Editing a minibinder against a Penicillium peptidase

The target is a Peptidase S8/S53 domain-containing protein from Penicillium, possibly just one domain of it: MSLADLKVGGLYVILQGRQEPPEPNEFYWGLYLHSDSVGGMTYHVVDTGSGLRPEHEYTGGIFNTPLLTGLFRIADITRPLHPFVDRVIRSYDSSLNCPGRSSNSKFWVLNVLALLIQPTATGWLPVNCHNLPILEQEIRDWGNRMSQGRCVYQRPKPIGSSTICGLPEWKTQRELSISLGDLGVGGISIDTKAMEIAEHPIYPPR

The starting binder has 71 residues: MTEESFEIVVVKSEKEADEVVKKTIKDFIKEYKPGYLHELKIIVFLQEMPNNEKNYILVIHTKQTPLSDLL

Here is the predicted structure of the unmutated complex.
Amino acid sequence: MSLADLKVGGLYVILQGRQEPPEPNEFYWGLYLHSDSVGGMTYHVVDTGSGLRPEHEYTGGIFNTPLLTGLFRIADITRPLHPFVDRVIRSYDSSLNCPGRSSNSKFWVLNVLALLIQPTATGWLPVNCHNLPILEQEIRDWGNRMSQGRCVYQRPKPIGSSTICGLPEWKTQRELSISLGDLGVGGISIDTKAMEIAEHPIYPPR
Amino acid sequence: MTEESFEIVVVKSEKEADEVVKKTIKDFIKEYKPGYLHELKIIVFLQEMPNNEKNYILVIHTKQTPLSDLL
């Protein structure tokens, strides 16, 4: 398993063991959004002894994570929507230590997932799951399987995918780009393949 | 002072998606202001669910850049 085996736009739960050898149900939980072919954004909270602290950073080396058990895909987020997902994941950062909020990394991830399984105001559903307790069980059971037997020695660490989340198939149906400059007179270009076409809407002769 | 916005629209049919695209282009042209480069990008994603339901997700990105900033 390598970075090439990750799906660009995939949202993964990171499971890390707490010790060597790993124990069942003993994981640190995090989130990983694989934003491009060379890396992605990790999202963690860490216990400092006096409370939880957010630790979010871009990495090109997710498989170098200490004590990594594996990465478990729960959603596919097209790249233009990554800033929205990033904002939701960070939404508890300023209140991590409020009474009743989150007691550890697992509950923090579950609280974030509780937000991501709700439709946006426009109806888009970031994580397609209707039953968070069953998703939690699926992730935990997968982590336990990857922490046992010969899987303990597997390198690189495994990548899994949720069956509960109903991962959709995505197709780019259509792309178009339009540019308008001064005076509003110019060309409209539609590119069914990809990308912006720079047009010169108005170029008076010289 | 570049201004950007993103809008997400979800519809259930290709016909509805086409109507949103048409309206978006019309509104974009109508809101033209001299002195700016106006850019519109629309990506229409087809999301096919495991039960064969289809969602059309439109990501609409608009950007206005003062022409003075492009020198």

The site centres on a target strand running from Arg174 to Leu180. The binder's second strand pairs with it through backbone hydrogen bonds, while the binder's helix lies against target Leu176, Ile178 and Leu180. Other binder side chains reach target Thr78, the helical Pro80 and Leu81, and the loop around Trp124.

All structures and outcomes here are computed rather than measured, with the effect of each edit inferred from the modelled interface. Every edit is made in the binder, and each variant is compared with the reference, the best design up to that point.

The first variant is Glu48→Leu, on the second strand. Glu48 forms a salt bridge with target Lys171 but also sits near the like charge of target Glu169, with which it shares a backbone hydrogen bond. The predicted change in binding is essentially nil, so the reference stays. Leucine keeps the backbone bond and removes both the attraction and the repulsion, which may roughly cancel.

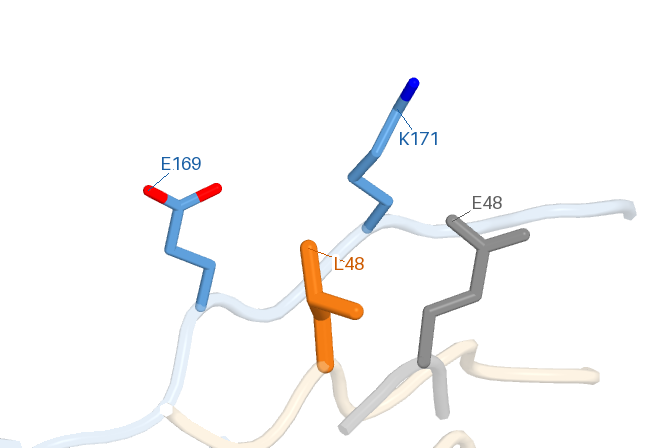
Glu48→Leu beside target Glu169 and Lys171, with the old side chain gray, the new one orange and target residues blue. Throughout, dashed lines are the polar contacts of just the one model drawn; the description keeps to bonds found in a majority of the models.

The next variant combines Ile25→Val, Lys41→Thr and Glu48→Asn. Ile25, in the helix, packs against target Leu176 and Ile178, Lys41 only grazes target Leu176 and Ser177, and Glu48 lies between the charges just described. Once these edits are made, the predicted interaction is undermined, and they are dropped. The complex cannot be modelled with confidence, so there are no dependable contacts to show which edit is responsible.

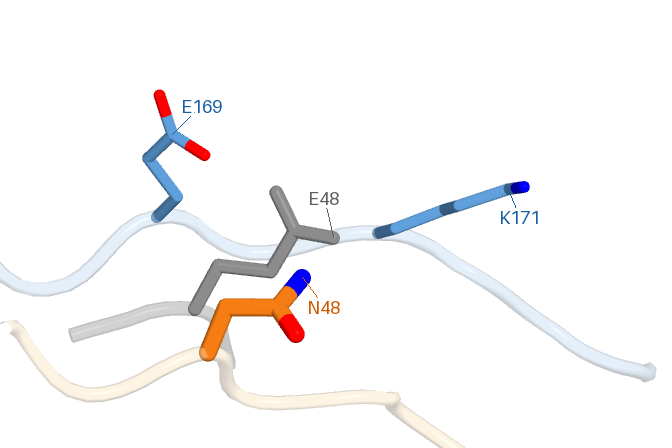
Glu48→Asn with target Glu169 and Lys171.

His61→Asp changes a third-strand residue that has no consistent contact with the target. Were the binder to take on this edit, the expected result would be improved binding, and it becomes the reference. Asp61 makes no consistent contact either, but binder Ile8 now packs against target Phe84, Ile29 against target Ile202, and Ile43 against target Pro80. The benefit seems indirect, perhaps a small change in how the binder sits.

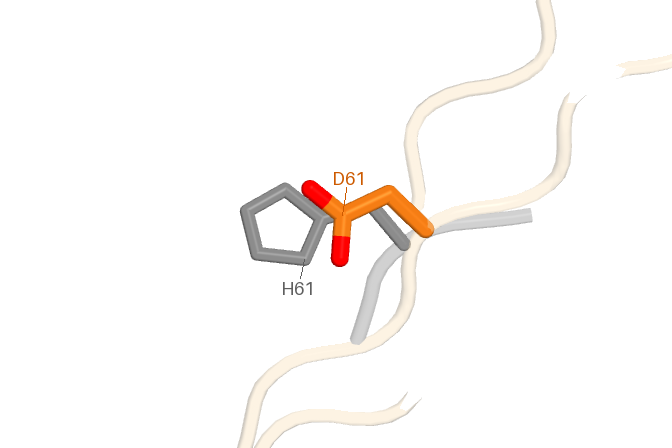
His61→Asp, with no target residue near enough to be drawn.

Glu14→Ser, Ile25→Leu and Lys41→Arg come together. In the reference, Glu14 in the helix hydrogen-bonds to target Gln173 and forms a salt bridge with target Arg174, Ile25 rests on target Ile178, and Lys41 hardly meets the target strand. If the binder takes on these edits, its predicted engagement is impaired, so the reference stands. Leu25 reaches both target Leu176 and Ile178, and Arg41 pairs with target Glu175. However, the short, neutral Ser14 loses both polar interactions, and binder Ile29 and Leu40 lose packing. These losses may outweigh the gains.

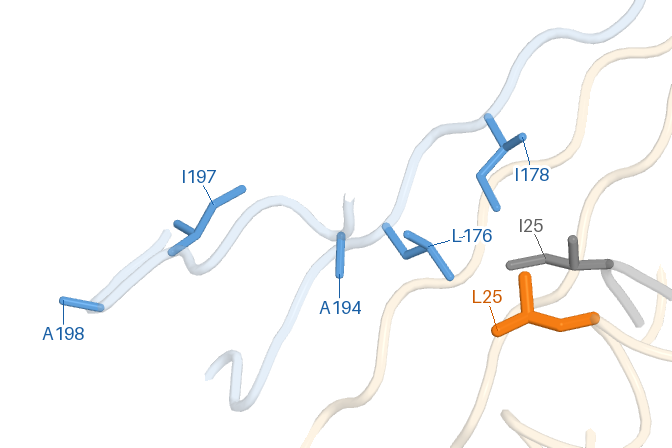
Ile25→Leu among target Leu176, Ile178, Ala194, Ile197 and Ala198.

Another variant carries Tyr32→Ile, Glu39→Arg and Val59→Phe. Tyr32, in a loop, lies on target Leu180 and Gly181 and hydrogen-bonds to the backbone of target Asp182. Glu39 brushes target Ile178 and Ser179, and Val59, on the third strand, packs against target Leu81. The model's output is greatly impaired binding, and the variant is discarded. No reliable arrangement emerges. Losing the tyrosine's ring and hydroxyl, reversing a charge or crowding position 59 could each contribute.

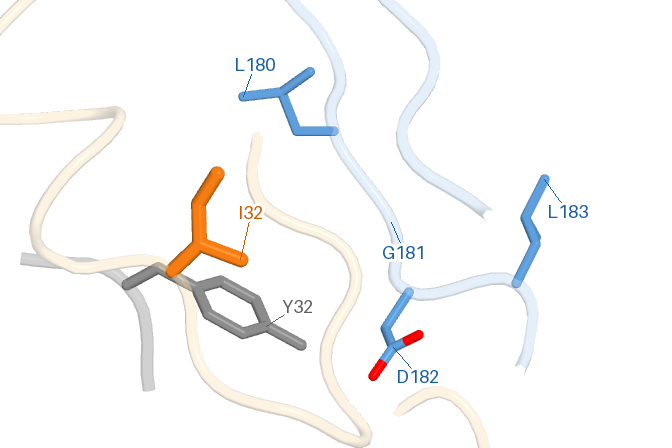
Tyr32→Ile with target Leu180, Gly181, Asp182 and Leu183.

Phe6→Val and Leu46→Pro alter the first and second strands. Phe6 is only loosely in touch with target Pro80 and Phe84, while Leu46 shares a backbone hydrogen bond with target Lys171. According to the prediction, this variant binds better than the reference, and both edits are carried forward. The binder shifts on the target: Val6 packs against target Pro80, and Pro46 against target Thr172. Binder Ile43 adds contacts with target Thr78 and Gln173, and Phe45 also meets that glutamine, although Ile8, Ile29 and Val44 each give up an interaction. Proline has no backbone NH to donate and restricts the chain's shape, so it may favor this new seating, possibly helped by the smaller valine.

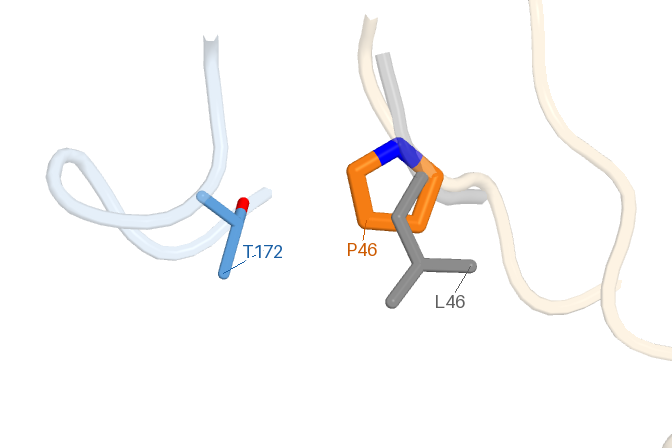
Leu46→Pro beside target Thr172, with the old binder laid onto the new pose.

Leu37→Gly, Pro46→Ala and Glu48→Leu all fall on the second strand. Leu37 packs against target Val185, Pro46 against target Thr172, and the backbone of Glu48 now bonds to target Asn128. The predicted change in binding is a decrease, and the edits are set aside. Leu48 keeps its backbone bond, but Gly37 and Ala46 lose their packing and only skim the target. Both also make the chain more flexible, which may add to the cost.

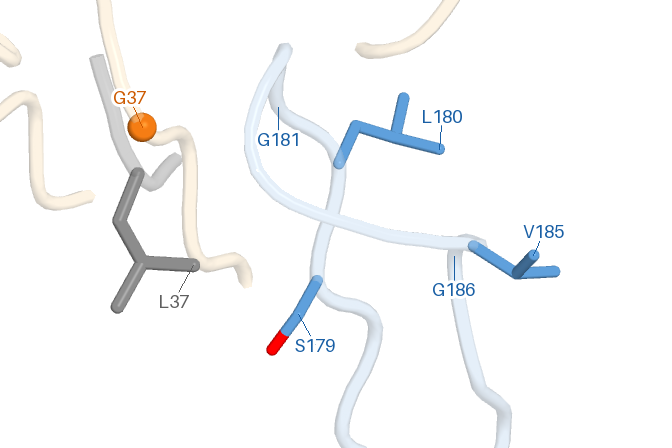
Leu37→Gly with target Ser179, Leu180, Gly181, Val185 and Gly186.

Glu39→Gln, Leu40→Lys and Ile43→Arg change the middle of that strand. Glu39 makes little contact. Leu40 pairs with the backbone of target Ile178 and packs against it too, and Ile43 nestles among target Thr78, Pro80, Gln173 and Glu175. With these edits made, the modelled interaction is severely undermined, so none is kept. The binder's placement becomes uncertain. A plausible cause is that two packed hydrophobic side chains become long, charged ones, which are costly to shield from water.

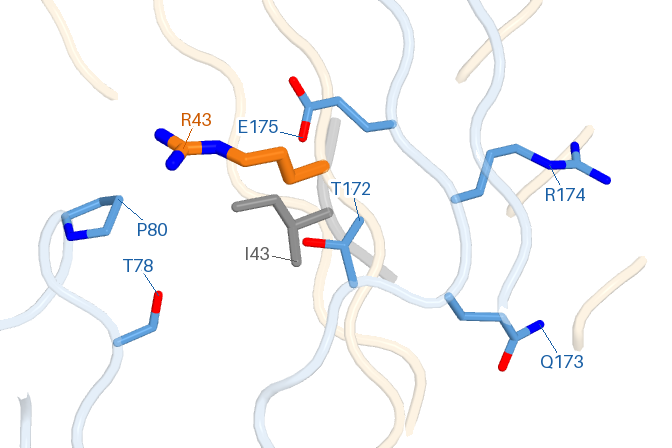
Ile43→Arg among target Thr78, Pro80 and Thr172 to Glu175.

The next set is Asp18→Leu, Tyr32→Phe and Asp61→Glu. Asp18, in the helix, has no consistent target contact in this reference. Tyr32 covers target Leu180 and Gly181 and hydrogen-bonds to target Asp182, and Asp61 now touches target Pro80. Were the binder to adopt all three, the expected result would be a large loss of binding, and the reference is retained. Leu18 stays out of contact and Glu61 still meets the proline. Phe32 keeps the ring packing but has no hydroxyl for the hydrogen bond. That is the clearest loss, though it may not explain so large a drop alone.

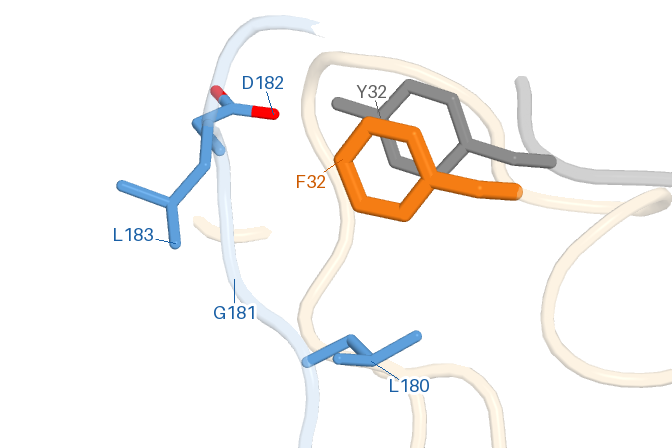
Tyr32→Phe with target Leu180, Gly181, Asp182 and Leu183.

Tyr36→Phe, Glu48→Asn and Ile57→Val follow. Tyr36 sits at the fringe of target Leu180 to Asp182, Glu48 bonds through its backbone to target Asn128, and Ile57, on the third strand, packs against target Trp124. If the binder takes on these edits, its engagement is predicted to be enhanced, and this becomes the reference. All three positions keep their contacts, while binder Gln47 gains a hydrogen bond to the backbone of target Gly123. Smaller neighbors may let Gln47 settle against that loop, but no single edit can be credited.

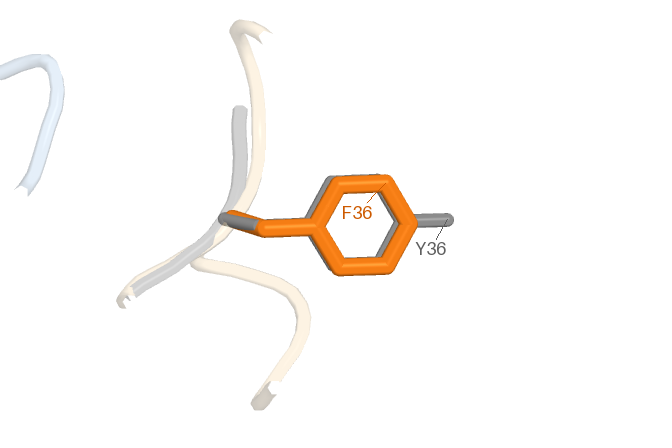
Tyr36→Phe, with the old binder laid onto the new pose and no target residue near enough to be drawn.

Phe28→Glu and Leu40→Phe involve the same hydrophobic patch. From the helix, Phe28 packs against target Ile178 and Leu180, and from the strand, Leu40 meets target Ile178. The model indicates about the same binding, which leaves the reference in place. Glu28 largely withdraws, while Phe40 keeps the backbone pairing and covers both target side chains. The new ring appears to stand in for the old one, suggesting that the patch can be covered from either position.

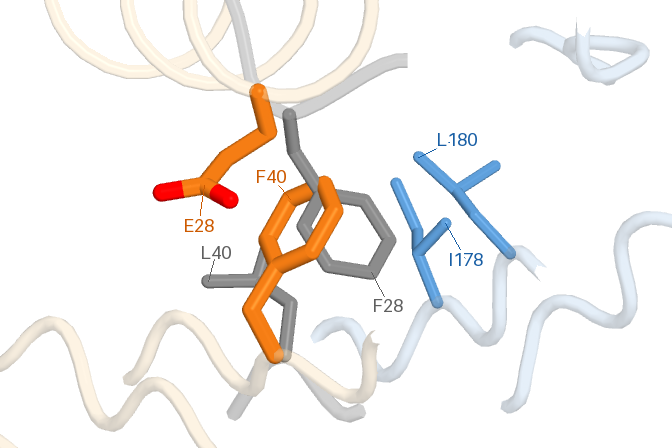
Leu40→Phe and Phe28→Glu with target Ile178 and Leu180.

Val6→Phe, Asn48→Glu and Val57→Ile restore three starting residues. Val6 rests on target Pro80, the Asn48 backbone bonds to target Asn128, and Val57 packs against target Trp124. According to the prediction, this variant binds far worse than the reference, and it is dropped. No trustworthy complex is obtained. Each of these residues was tolerated earlier, so the result probably depends on context: the larger side chains may not suit the shifted binder when combined.

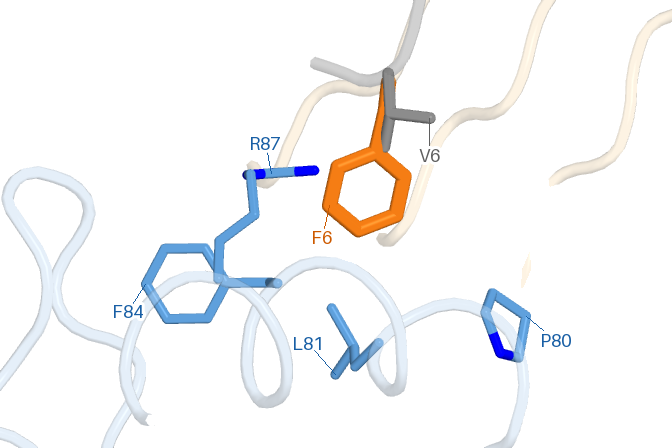
Val6→Phe with target Pro80, Leu81, Phe84 and Arg87.

Ile43→Met is a lone edit to the residue lodged among target Thr78, Pro80, Gln173 and Glu175. The computed change in binding is a large decrease, so isoleucine stays. Methionine reaches only the proline and the glutamate. Binder Val10 gains contact with target Trp124, but Phe45 loses it, and Gln47 loses its bond to target Gly123. Hydrophobicity alone seems insufficient here, as a flexible, unbranched chain may not fill the space as isoleucine does.

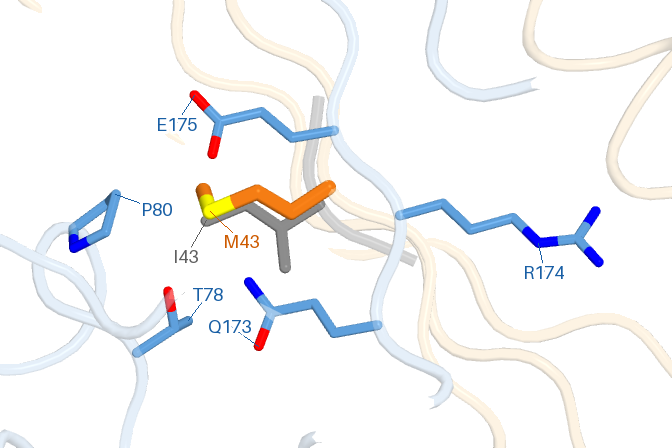
Ile43→Met with target Thr78, Pro80, Gln173, Arg174 and Glu175.

Pro46→Lys is paired with Val59→Thr. Pro46 lies against target Thr172, and Val59 now packs against target Thr78, Pro80 and Leu81. Once both edits are made, the predicted interaction is greatly weakened, and neither is carried forward. The model cannot place the binder confidently. Lysine lifts proline's backbone constraint, and threonine, though shaped like valine, brings a hydroxyl to a largely nonpolar surface. Either could be costly.

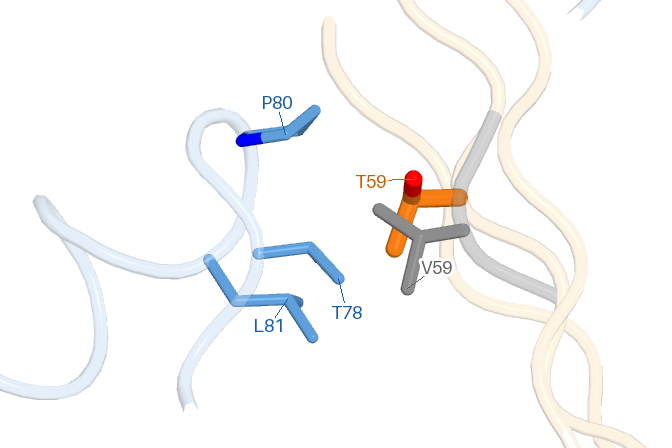
Val59→Thr with target Thr78, Pro80 and Leu81.

Ile25→Val, Glu39→Gln and Glu53→Lys form another variant. Ile25 packs against target Leu176 and Ile178, Glu39 grazes target Ile178 and Ser179, and Glu53, on the third strand, has no consistent target contact. Were the binder to take these on, the predicted result would be improved binding, and all three enter the reference. Val25 touches only target Ile178, and the other two positions remain peripheral. Binder Val10 gains packing on target Trp124, while Met49 leaves target Leu125. The contacts do not explain the gain, though a less negative overall charge might contribute. Val25 and Gln39 both appeared in discarded variants, a reminder that a group's outcome is no verdict on each member.

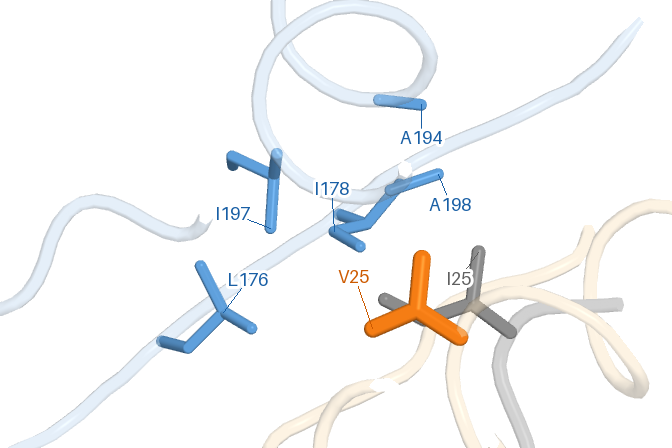
Ile25→Val among target Leu176, Ile178, Ala194, Ile197 and Ala198.

Ile43→Thr again changes the residue that contacts target Thr78, Pro80, Gln173 and Glu175. If the binder takes on this edit, its engagement is predicted to be heavily impaired, and the reference stands. Threonine retains only the glutamine contact. It is branched like isoleucine but smaller and polar. Taken with the methionine result, this suggests that the position needs both nonpolar bulk and a branched shape.

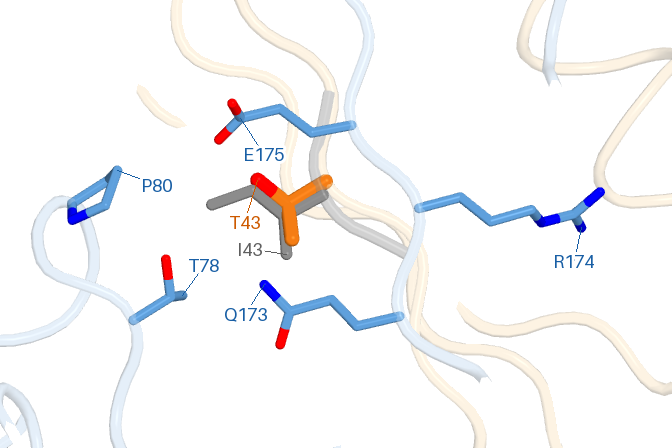
Ile43→Thr with target Thr78, Pro80, Gln173, Arg174 and Glu175.

Phe45→Thr replaces a second-strand ring that packs against target Trp124 and Gln173. The model's output is much poorer binding, so phenylalanine is kept. Thr45 hydrogen-bonds to target Gln173 and touches target Pro168, but no longer reaches the tryptophan. Binder Gln47 loses its hold on target Gly123 and Trp124, and Tyr32 its bond to target Asp182. The ring probably steadies the interface in a way that a new hydrogen bond cannot replace.

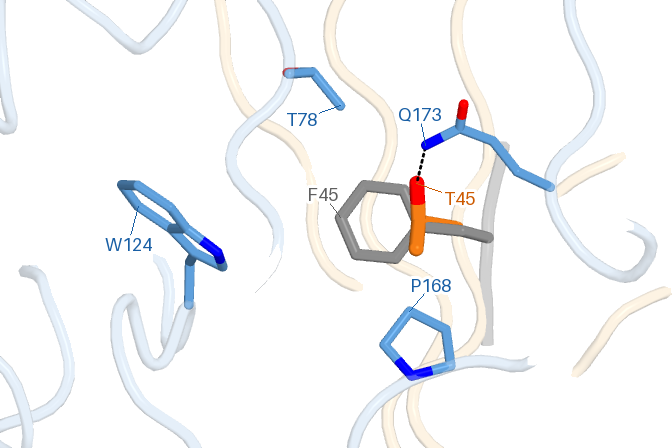
Phe45→Thr with target Thr78, Trp124, Pro168 and Gln173.

The best design overall carries Phe6→Val, Ile25→Val, Tyr36→Phe, Glu39→Gln, Leu46→Pro, Glu48→Asn, Glu53→Lys, Ile57→Val and His61→Asp. It is predicted to bind far better than the start, with a confidently modelled interface.

Its sequence is: MTEESVEIVVVKSEKEADEVVKKTVKDFIKEYKPGFLHQLKIIVFPQNMPNNKKNYVLVIDTKQTPLSDLL

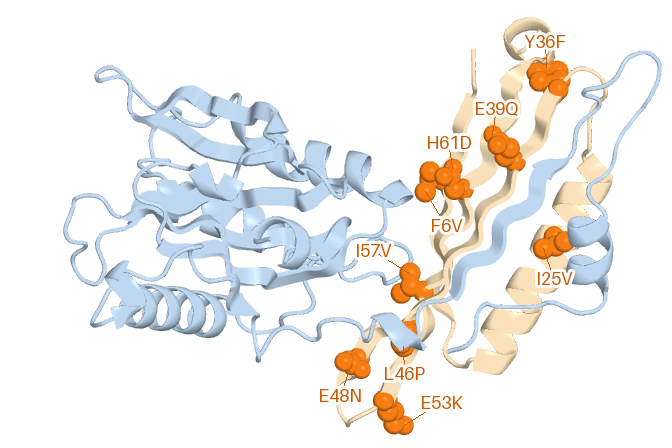
The whole final complex, with the target pale blue, the binder pale orange and side chains that differ from the start as orange spheres.

For this target, the predictions favor a binder strand that pairs with target Arg174 to Leu180 through binder positions 38, 40, 42 and 44. The firmest side-chain preferences, supported by single edits, are a branched hydrophobic isoleucine at binder position 43, against target Thr78 and Pro80, and an aromatic phenylalanine at 45, against target Trp124. Aspartate is preferred to histidine at 61, apparently for indirect reasons.

Grouped edits suggest, less firmly, proline at binder position 46, compact valines at 6, 57 and 59, and leucine at 37. They also point to a ring at 28 or 40 to cover target Ile178 and Leu180, a tyrosine at 32 whose hydroxyl reaches target Asp182, and an acidic residue at 14 facing target Arg174. The predictions disfavor putting charged or polar side chains into packed positions without replacing the packing, and trading a well-fitted hydrophobic contact for a lone hydrogen bond.